# Substitutions in an antibody Fv against CheW

The target was the chemotaxis protein CheW from Eubacteriales.

Target sequence: MADIQVVVFTLNNELCSVEASMVFKIEKYGEVSHIPEMPDYIKGLYDLRGRVVPIVDLNKKFNMGASEITKKTKIIISEKDGQLFGFMVNNVLEIINLNEASIDRSDAIIKVNNKKYITGVGKKDEKLFSIIDLNEILRQDEVEQVTEVITVKE

Starting Fv, numbered sequentially along each chain: VH: QVQLVQSGAEVKKPGASVKVSCKASGYTFTLYDIHWVRQAPGQGLEWMGYIEAHDGDTKYAQNFQDRVTMTRDTSISTAYMELSRLRSDDTAVYYCARLTDSPIAYAFAYWGQGTTVTVSS VL: DIVMSQSPSSLSASVGDRVTITCKSSQSLYDSELNINLLAWYQQKPGKSPKLLIYWASARESGVPDRFSGSGSGTDFTLTISSLQPEDFATYYCQQSYSGITFGQGTKLEIK

The predicted pose of the binder on its target:
């Protein structure tokens, strides 16, 4: 049974994670250029060494309240179809190894949450946390809308 | 199906230059840096530097700073490493390499097949 | 530059043996912000490119058999092969990525 590595992060006092294999880069939060006429969870555009990266405020996307930007605020960057997307989180705590046997991927867990982007619940040291697929956070129409704005501005 | 395919073996005289190519396929070339690592006969691995495929910025290991030039051509997804003022101790296999799909591991999952460069009078 | 020292330089073992290879760094490789060690292990067979086995000191790369495991933290690291197979005959290298990139000098594993 294979182990997986997860990046553990926080969203307004919630403990979450993402498979490390989906993480392109972890950046400190920095200056973001606002995009007009986008949903409020699209924070704006971030410059990653000359590459334009749209930033999603995960607290707002998940209806978990306002995001307070601090020195601990991080951007988790993933890649989908050649495009980078950044996900603003309260803090990144660590990378841990999980045994697949310790992950609940049952339909009961997925059905209860009713969220496509949750792929399981992990447990380590009596702590439970959601495992999130970053590529499922935005719907395809949202991805297309953001990509179109990036293409025009480039 | 990430592949890095390098140019063929070279035989050079001391004082000459060599330019090795590394053609990438199976991924978006501009997202990942290309690193260069060499291995002299019977010796270990020596990191030479990298080029950022997106913008062409480079970082070279101190020992190569004044003799190595790394470039790339994004239109053909190809990186190049040129080593000038060759000496006999530059005889080695030269590899290009790319980090894992999650570069925060800072480990090389993908390697070219290697290019043997022989420097002899 | 961070110096990486491997031991032993070579060893011989039989199929089925447990093998341990050690790597020491001149500085700590621990990243306290992510709670990881920036240490990787590679296998290289003669005439072939290196193959990534382990990253973050203990994380197994996809497709690597579970008989390979990594451990250690800070400056002292270990690669273990729990039950040696004939195909494990190779040279093994550690690599740090905490500050620049440097490799250990290698450990040659011969099967008796």
């Amino acid at each position: 049974m294979a182990d997986i590595q997860v990046v553990v992060f926080t969203l307004n006092n919630e403990l979450c994670s993402v498979e490390a294999s989906m993480v392109f880069k972890i950046e400190k939060y920095g200056e973001v250029s606002h995009i007009p006429e986008m949903p409020d969870y699209i924070k704006g555009l971030y410059d990653l060494r000359g590459r334009v990266v749209p930033i999603v405020d995960l607290n707002k996307k998940f209806n978990m309240g306002a995001s307070e930007i601090t020195k601990k605020t991080k951007i988790i960057i993933s890649e989908k179809d050649g495009q980078l997307f950044g996900f603003m989180v309260n803090n990144v705590l660590e990378i841990i190894n999980l045994n697949e046997a310790s992950i609940d991927r049952s339909d009961a867990i997925i059905k209860v949450n009713n969220k496509k982007y949750i792929t399981g619940v992990g447990k380590k040291d009596e702590k439970l946390f959601s495992i999130i697929d970053l590529n499922e956070i935005l719907r395809q129409d949202e991805v297309e809308q953001v990509t179109e704005v990036i293409t025009v501005k480039e | 199906q990430v592949q890095l395919v390098q140019s063929g073996a070279e035989v050079k005289k001391p004082g000459a230059s060599v330019k090795v190519s590394c053609k990438a396929s199976g991924y978006t070339f501009t997202l990942y840096d290309i690193h260069w690592v060499r291995q002299a006969p019977g010796q270990g691995l020596e990191w030479m530097g990298y080029i950022e495929a997106h913008d062409g910025d480079t970082k070279y290991a101190q020992n190569f700073q004044d003799r190595v030039t790394m470039t790339r051509d994004t239109s053909i997804s190809t990186a190049y490493m040129e080593l000038s003022r060759l000496r006999s101790d530059d005889t080695a296999v030269y590899y290009c390499a790319r980090l894992t799909d999650s570069p925060i591991a800072y480990a090389f999952a993908y390697w070219g097949q290697g290019t043997t460069v022989t420097v002899s009078s | 530059d961070i110096v990486m020292s491997q031991s032993p330089s070579s060893l011989s073992a039989s199929v089925g043996d447990r093998v341990t290879i050690t790597c020491k760094s001149s500085q700590s490789l621990y990243d306290s912000e992510l709670n990881i060690n920036l240490l990787a292990w590679y296998q290289q067979k003669p005439g072939k490119s290196p193959k990534l086995l382990i990253y973050w000191a203990s994380a197994r790369e996809s497709g690597v058999p579970d008989r390979f495991s990594g451990s250690g933290s800070g400056t002292d690291f270990t690669l273990t092969i729990s039950s040696l197979q004939p195909e494990d005959f190779a040279t093994y290298y550690c690599q740090q990525s905490y500050s620049g990139i440097t490799f250990g000098q290698g450990t040659k594993l011969e099967i008796k």

All structures and outcomes here were predicted by computation, and none was measured.

## Step 1

Here's my read on VH serine 102 to phenylalanine with VL tyrosine 55 to phenylalanine: probably a large loss in predicted affinity. VH Ser102 had hydrogen-bonded to the backbone of CheW Ala20 and Val23, and VL Tyr55 to CheW Gln5. Both substitutions removed a hydroxyl, and a ring at 102 may also have been too bulky. The variant could not be placed reliably, so the starting design remained the parent sequence.

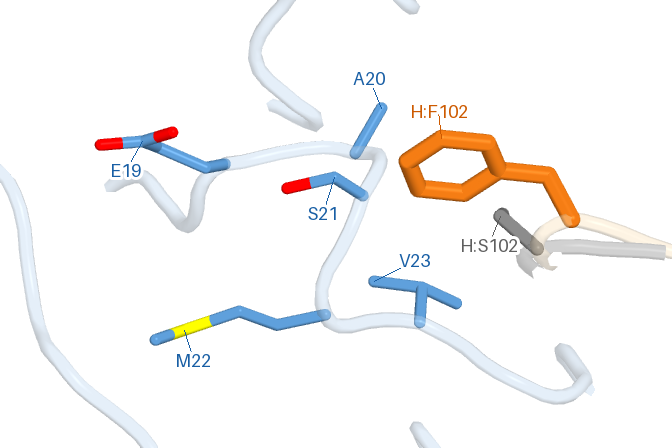
VH serine 102 to phenylalanine is overlaid on the parent pose near CheW Ala20, Ser21 and Val23, with the old side chain gray, the new one orange and target residues blue. These views use one predicted model apiece and draw its polar contacts as dashes; the text follows the consensus of the predictions, so the two can differ.

## Step 2

Predicted effect on affinity of VH glutamate 52 to threonine, VH aspartate 55 to glutamate and VL glutamate 33 to alanine: strongly detrimental. VH Glu52 had formed a salt bridge with CheW Arg49, while the other two only grazed the target. Short, neutral threonine plausibly offered little in exchange, but no dependable complex emerged to show this. The parent sequence stayed.

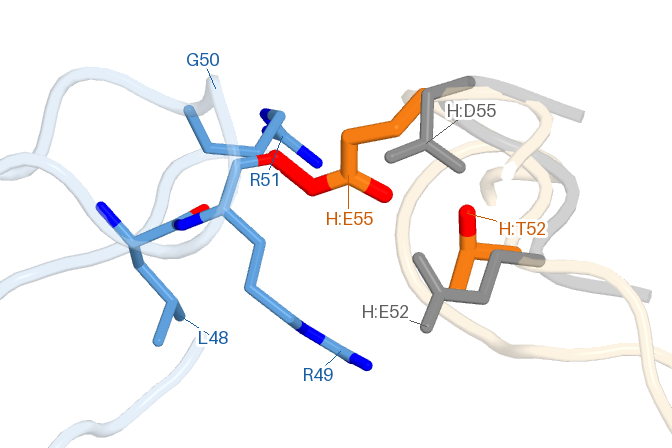
VH glutamate 52 to threonine and aspartate 55 to glutamate are shown beside CheW Arg49, Gly50 and Arg51.

## Step 3

VH aspartate 55 to histidine with VL tryptophan 56 to histidine seemed to diminish modelled affinity sharply. VL Trp56 had lain against CheW Gln5, Ala20 and Ile95, whereas the smaller histidine kept only Gln5, adding a hydrogen bond to it. VH His55 gained packing against CheW Arg49 and Gly50 and a hydrogen bond to the Arg49 backbone.

Elsewhere, VH Leu31, VH Ile104 and VL Ala59 lost contact with CheW Gly82, Lys25 and Gln5, respectively. The lost packing apparently outweighed the gains, and neither substitution was kept.

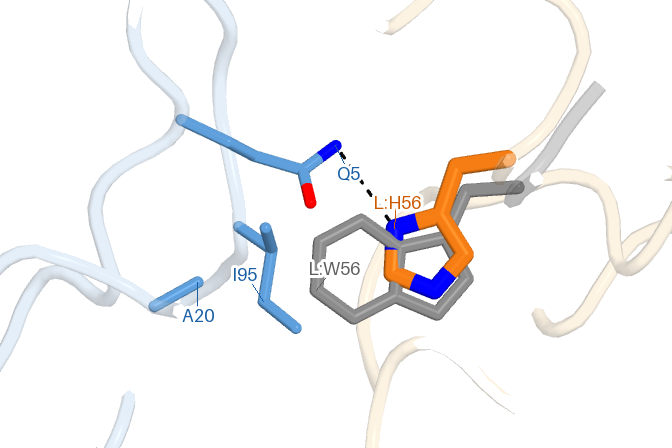
VL tryptophan 56 to histidine is shown with CheW Gln5, Ala20 and Ile95.

## Step 4

In silico, VL glutamate 33 to glutamine with VL leucine 34 to tyrosine was expected to lower affinity greatly. Leu34, in CDR-L1, had nestled against CheW Ile26 and Ile95 and shared a backbone hydrogen bond with Ile95. A larger ring may have disturbed that close fit, although the variant's position was uncertain. The parent sequence stood.

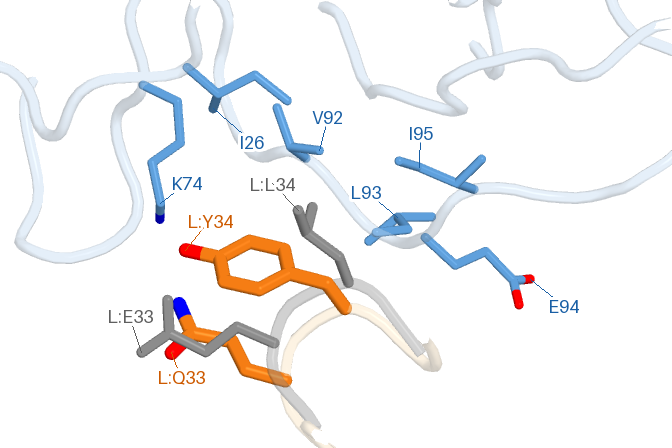
VL glutamate 33 to glutamine and leucine 34 to tyrosine are overlaid on the parent pose near CheW Ile26 and Val92 through Ile95.

## Step 5

What VL glutamate 33 to alanine, leucine 34 to glycine and isoleucine 36 to leucine did, basically, was reduce predicted binding severely. Glycine removed the side chain that had covered CheW Ile26 and Ile95, and leucine at 36 reshaped another contact with Ile95. Uncovering this hydrophobic patch was a likely cause, though there was no trustworthy complex to inspect. All three were dropped.

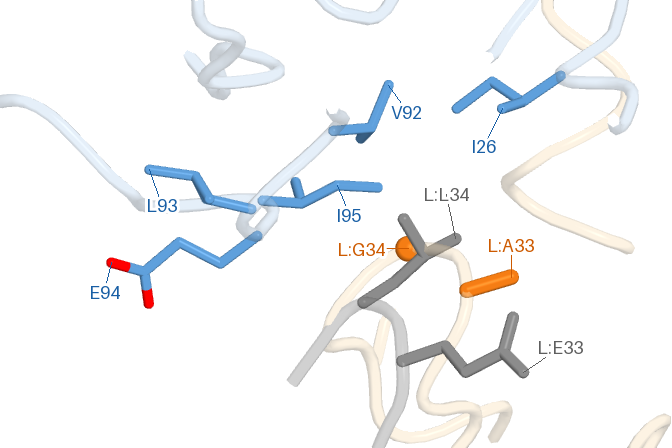
VL glutamate 33 to alanine and leucine 34 to glycine are overlaid on the parent pose beside CheW Ile26, Leu93 and Ile95.

## Step 6

My read on VH leucine 31 to aspartate with VH aspartate 55 to serine: probably a large loss in computed affinity. Leu31, in CDR-H1, had rested on CheW Glu79, Gly82 and Leu84, while VH Asp55 merely brushed CheW Arg49. Aspartate at 31 would have traded nonpolar packing for a negative charge near Glu79, which may explain why no clear binding mode appeared. The parent sequence was retained.

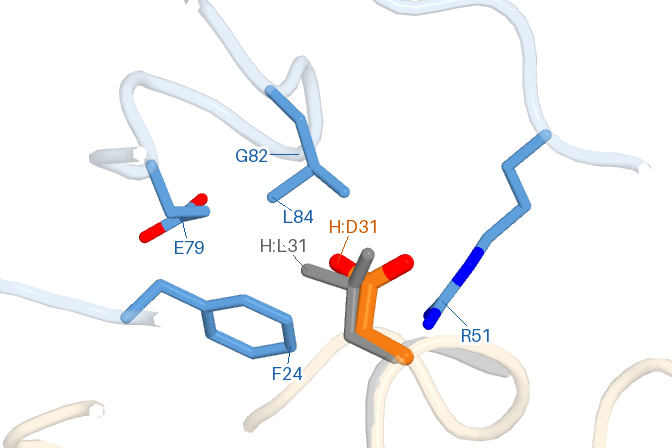
VH leucine 31 to aspartate is overlaid on the parent pose among CheW Arg51, Glu79, Gly82 and Leu84.

## Step 7

Expected effect on affinity of VH threonine 28 to arginine with VH leucine 31 to histidine: very detrimental. Thr28 had only skimmed CheW Gly82, so suspicion fell more on the polar ring that replaced Leu31 beside CheW Leu84. With the variant's placement unresolved, the long arginine could not be excluded. Neither was carried forward.

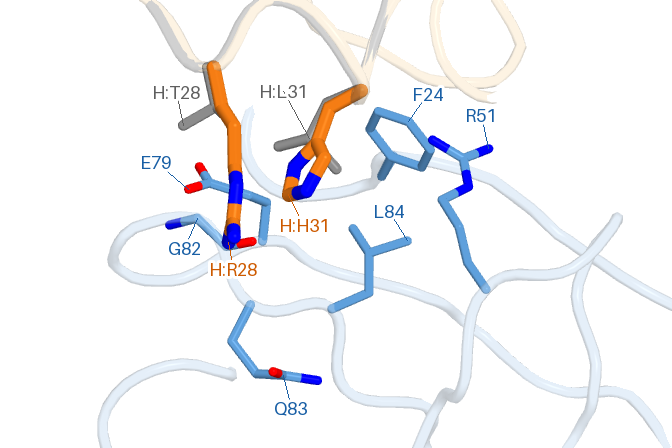
VH threonine 28 to arginine and leucine 31 to histidine are overlaid on the parent pose near CheW Glu79, Gly82 and Leu84.

## Step 8

VH proline 103 to leucine with VH isoleucine 104 to valine seemed to diminish predicted affinity greatly. In CDR-H3, Pro103 had leaned on CheW Phe24, and Ile104 on CheW Val23 and Lys25. The shorter valine may have filled its space less well, but the complex was uncertain and the two effects could not be separated. The parent sequence stayed.

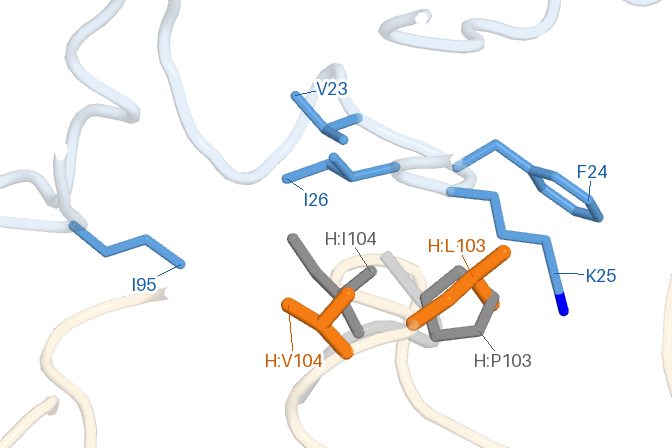
VH proline 103 to leucine and isoleucine 104 to valine are overlaid on the parent pose along CheW Val23 through Ile26.

## Step 9

In silico, VH aspartate 33 to glutamine with VH proline 103 to valine lowered the expected affinity markedly. Asp33 had lightly touched CheW Arg49, so neutralizing it may have cost some attraction. Beta-branched valine might also have altered the loop over CheW Phe24. No reliable structure settled the question, and both were discarded.

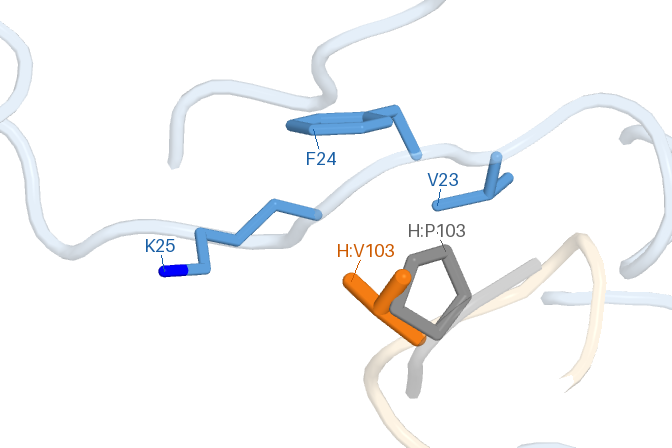
VH proline 103 to valine is shown with CheW Val23, Phe24 and Lys25.

## Step 10

What VH glutamate 52 to tyrosine and VH aspartate 101 to lysine did, basically, was boost predicted binding greatly. Tyr52 gave up the salt bridge with CheW Arg49 but still packed against it, as aromatic rings often do with arginine. Position 101 only shifted a glancing contact from CheW Phe24 to Ser21. Meanwhile, CheW Arg51 gained a hydrogen bond from VH Thr30 and packing from VH Leu31.

A better seating of CDR-H1 may have driven the gain, though neither substitution could be credited alone. This variant became the parent sequence.

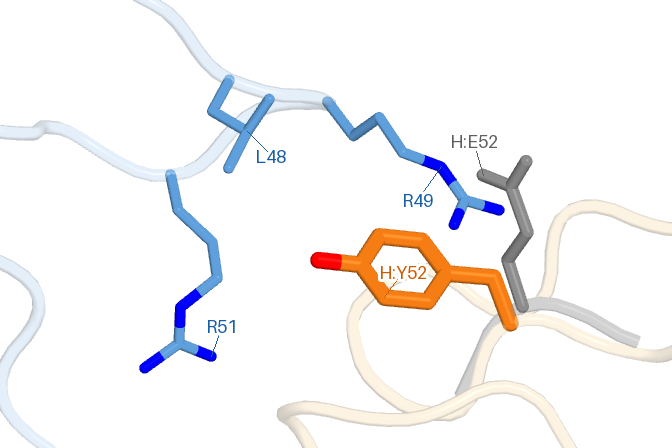
VH glutamate 52 to tyrosine is shown with CheW Leu48, Arg49 and Arg51.

## Step 11

Here's my read on VH leucine 31 to glutamate with VH isoleucine 104 to valine: probably a steep loss in modelled affinity. In the parent sequence, Leu31 now contacted CheW Phe24, Arg51, Glu79, Gly82 and Leu84. A carboxylate plausibly suited this partly nonpolar, partly acidic site poorly, and valine trimmed the side chain facing CheW Val23 and Lys25. The variant found no convincing pose and was set aside.

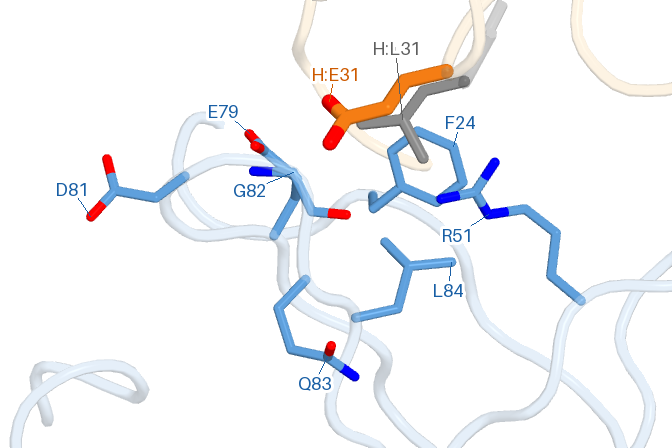
VH leucine 31 to glutamate is overlaid on the parent pose among CheW Phe24, Arg51, Glu79 and Leu84.

## Step 12

Computed effect on affinity of VH tyrosine 52 to aspartate with VH proline 103 to leucine: strongly detrimental. Tyr52 had lain against CheW Arg49, and Pro103 against CheW Phe24. Aspartate complemented the arginine's charge but may have been too short to replace the ring's packing. The variant's geometry was too doubtful to check this, and the parent sequence held.

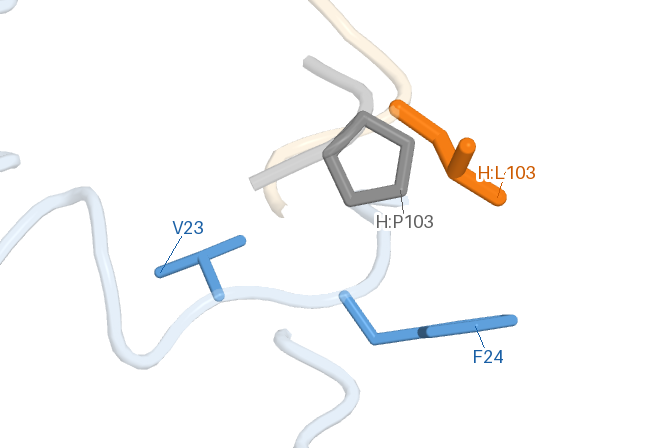
VH proline 103 to leucine is shown beside CheW Val23 and Phe24.

## Step 13

VH leucine 31 to aspartate with VL tyrosine 55 to arginine seemed to diminish predicted affinity severely. An acid again replaced the leucine near CheW Glu79 and Leu84, while a flexible, charged side chain replaced the framework tyrosine that had hydrogen-bonded to CheW Gln5. Either could have contributed. No well-defined complex resulted, and neither was kept.

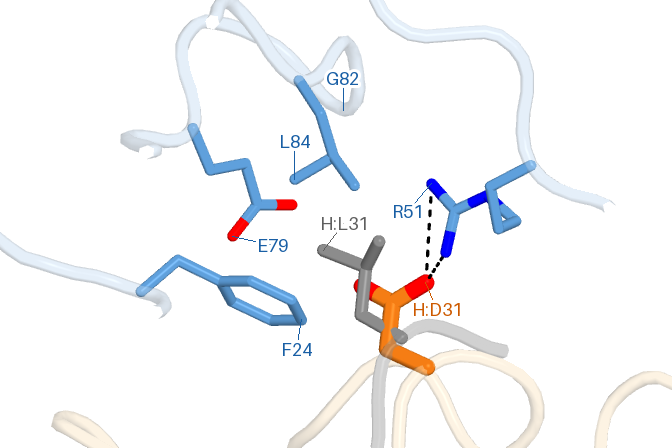
VH leucine 31 to aspartate is shown with CheW Phe24, Arg51, Glu79 and Leu84.

## Step 14

In silico, VH histidine 54 to glycine, proline 103 to leucine and tyrosine 106 to arginine were expected to raise affinity. Leu103 kept the packing against CheW Phe24 and added a backbone-to-backbone hydrogen bond with it, plausibly because leucine has the amide hydrogen that proline lacks. VH Lys101 also engaged CheW Glu79 through a salt bridge, packing and a hydrogen bond to its backbone.

Gly54 surrendered the histidine's contacts with CheW Gly50 and Arg51, and position 106 had no lasting contact before or after. VH Leu31 and Ile104 lost packing on CheW Phe24 and Lys25, respectively. Since Leu103 had also appeared in steps 8 and 12, its value probably depended on its companions. All three entered the parent sequence.

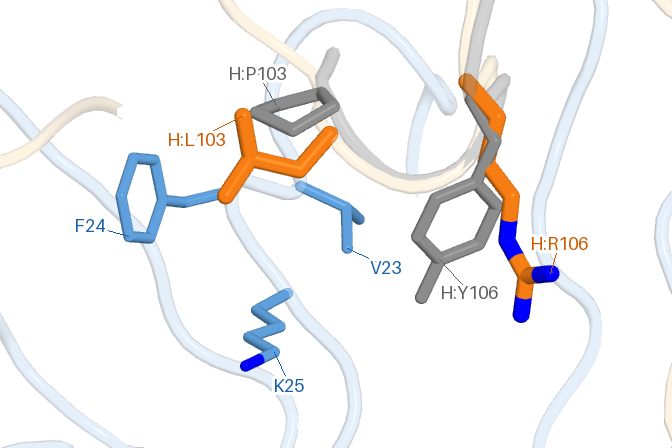
VH proline 103 to leucine and tyrosine 106 to arginine are shown with CheW Val23, Phe24 and Lys25.

## Step 15

What VH alanine 105 to threonine and VL tyrosine 30 to histidine did, basically, was boost predicted binding. Neither position, in CDR-H3 and CDR-L1 respectively, touched CheW consistently before or after, so the contacts did not explain the gain. Both were kept.

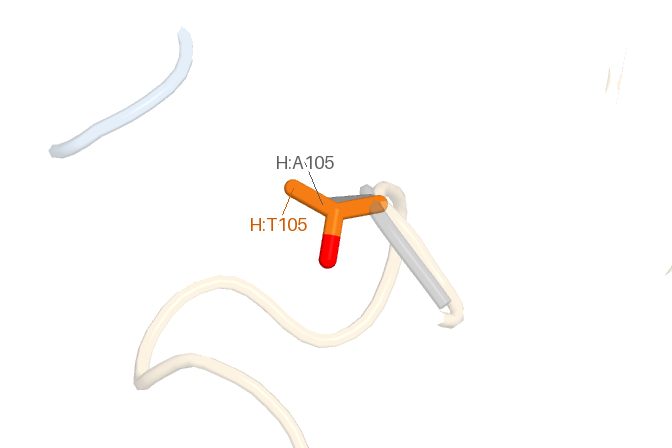
VH alanine 105 to threonine is shown with no CheW residue near enough to draw.

## The resulting design and what CheW favored

The best design combined the substitutions of steps 10, 14 and 15 and was predicted to bind far better than the start.

Final Fv: VH: QVQLVQSGAEVKKPGASVKVSCKASGYTFTLYDIHWVRQAPGQGLEWMGYIYAGDGDTKYAQNFQDRVTMTRDTSISTAYMELSRLRSDDTAVYYCARLTKSLITRAFAYWGQGTTVTVSS VL: DIVMSQSPSSLSASVGDRVTITCKSSQSLHDSELNINLLAWYQQKPGKSPKLLIYWASARESGVPDRFSGSGSGTDFTLTISSLQPEDFATYYCQQSYSGITFGQGTKLEIK

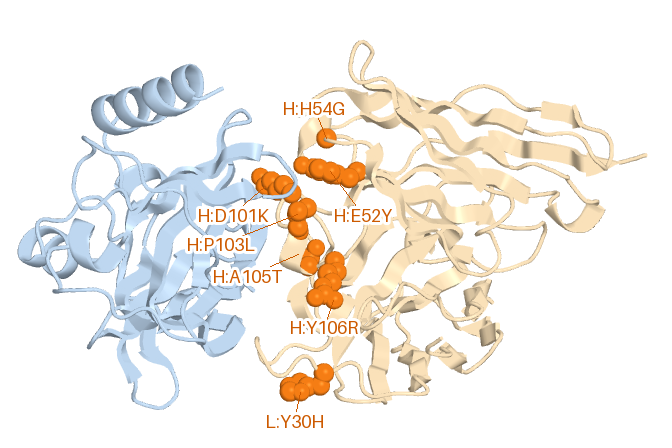
The final complex shows CheW in pale blue and the Fv in pale orange, with side chains that differ from the start as orange spheres.

The predictions favored nonpolar packing from VH Leu31 near CheW Leu84, and from VL Leu34, Ile36 and Trp56 around CheW Ile95, with VL Asn35 hydrogen-bonding to CheW Glu94. Along CheW Ala20 through Ile26, they favored a small, polar VH Ser102, followed by hydrophobic Leu103 with its backbone hydrogen bond, then Ile104. CheW Arg49 was best met by aromatic VH Tyr52 alongside a salt bridge from VH Asp33. VH Lys101 was less certain, since its bridge to CheW Glu79 was not among the final contacts.

The predictions disfavored variants with acidic or polar residues at VH 31, bulk at VH 102, short side chains at VH 52 or 104, glycine or tyrosine at VL 34, or a smaller ring at VL 56. Because every step changed several residues, each of these preferences remained an inference.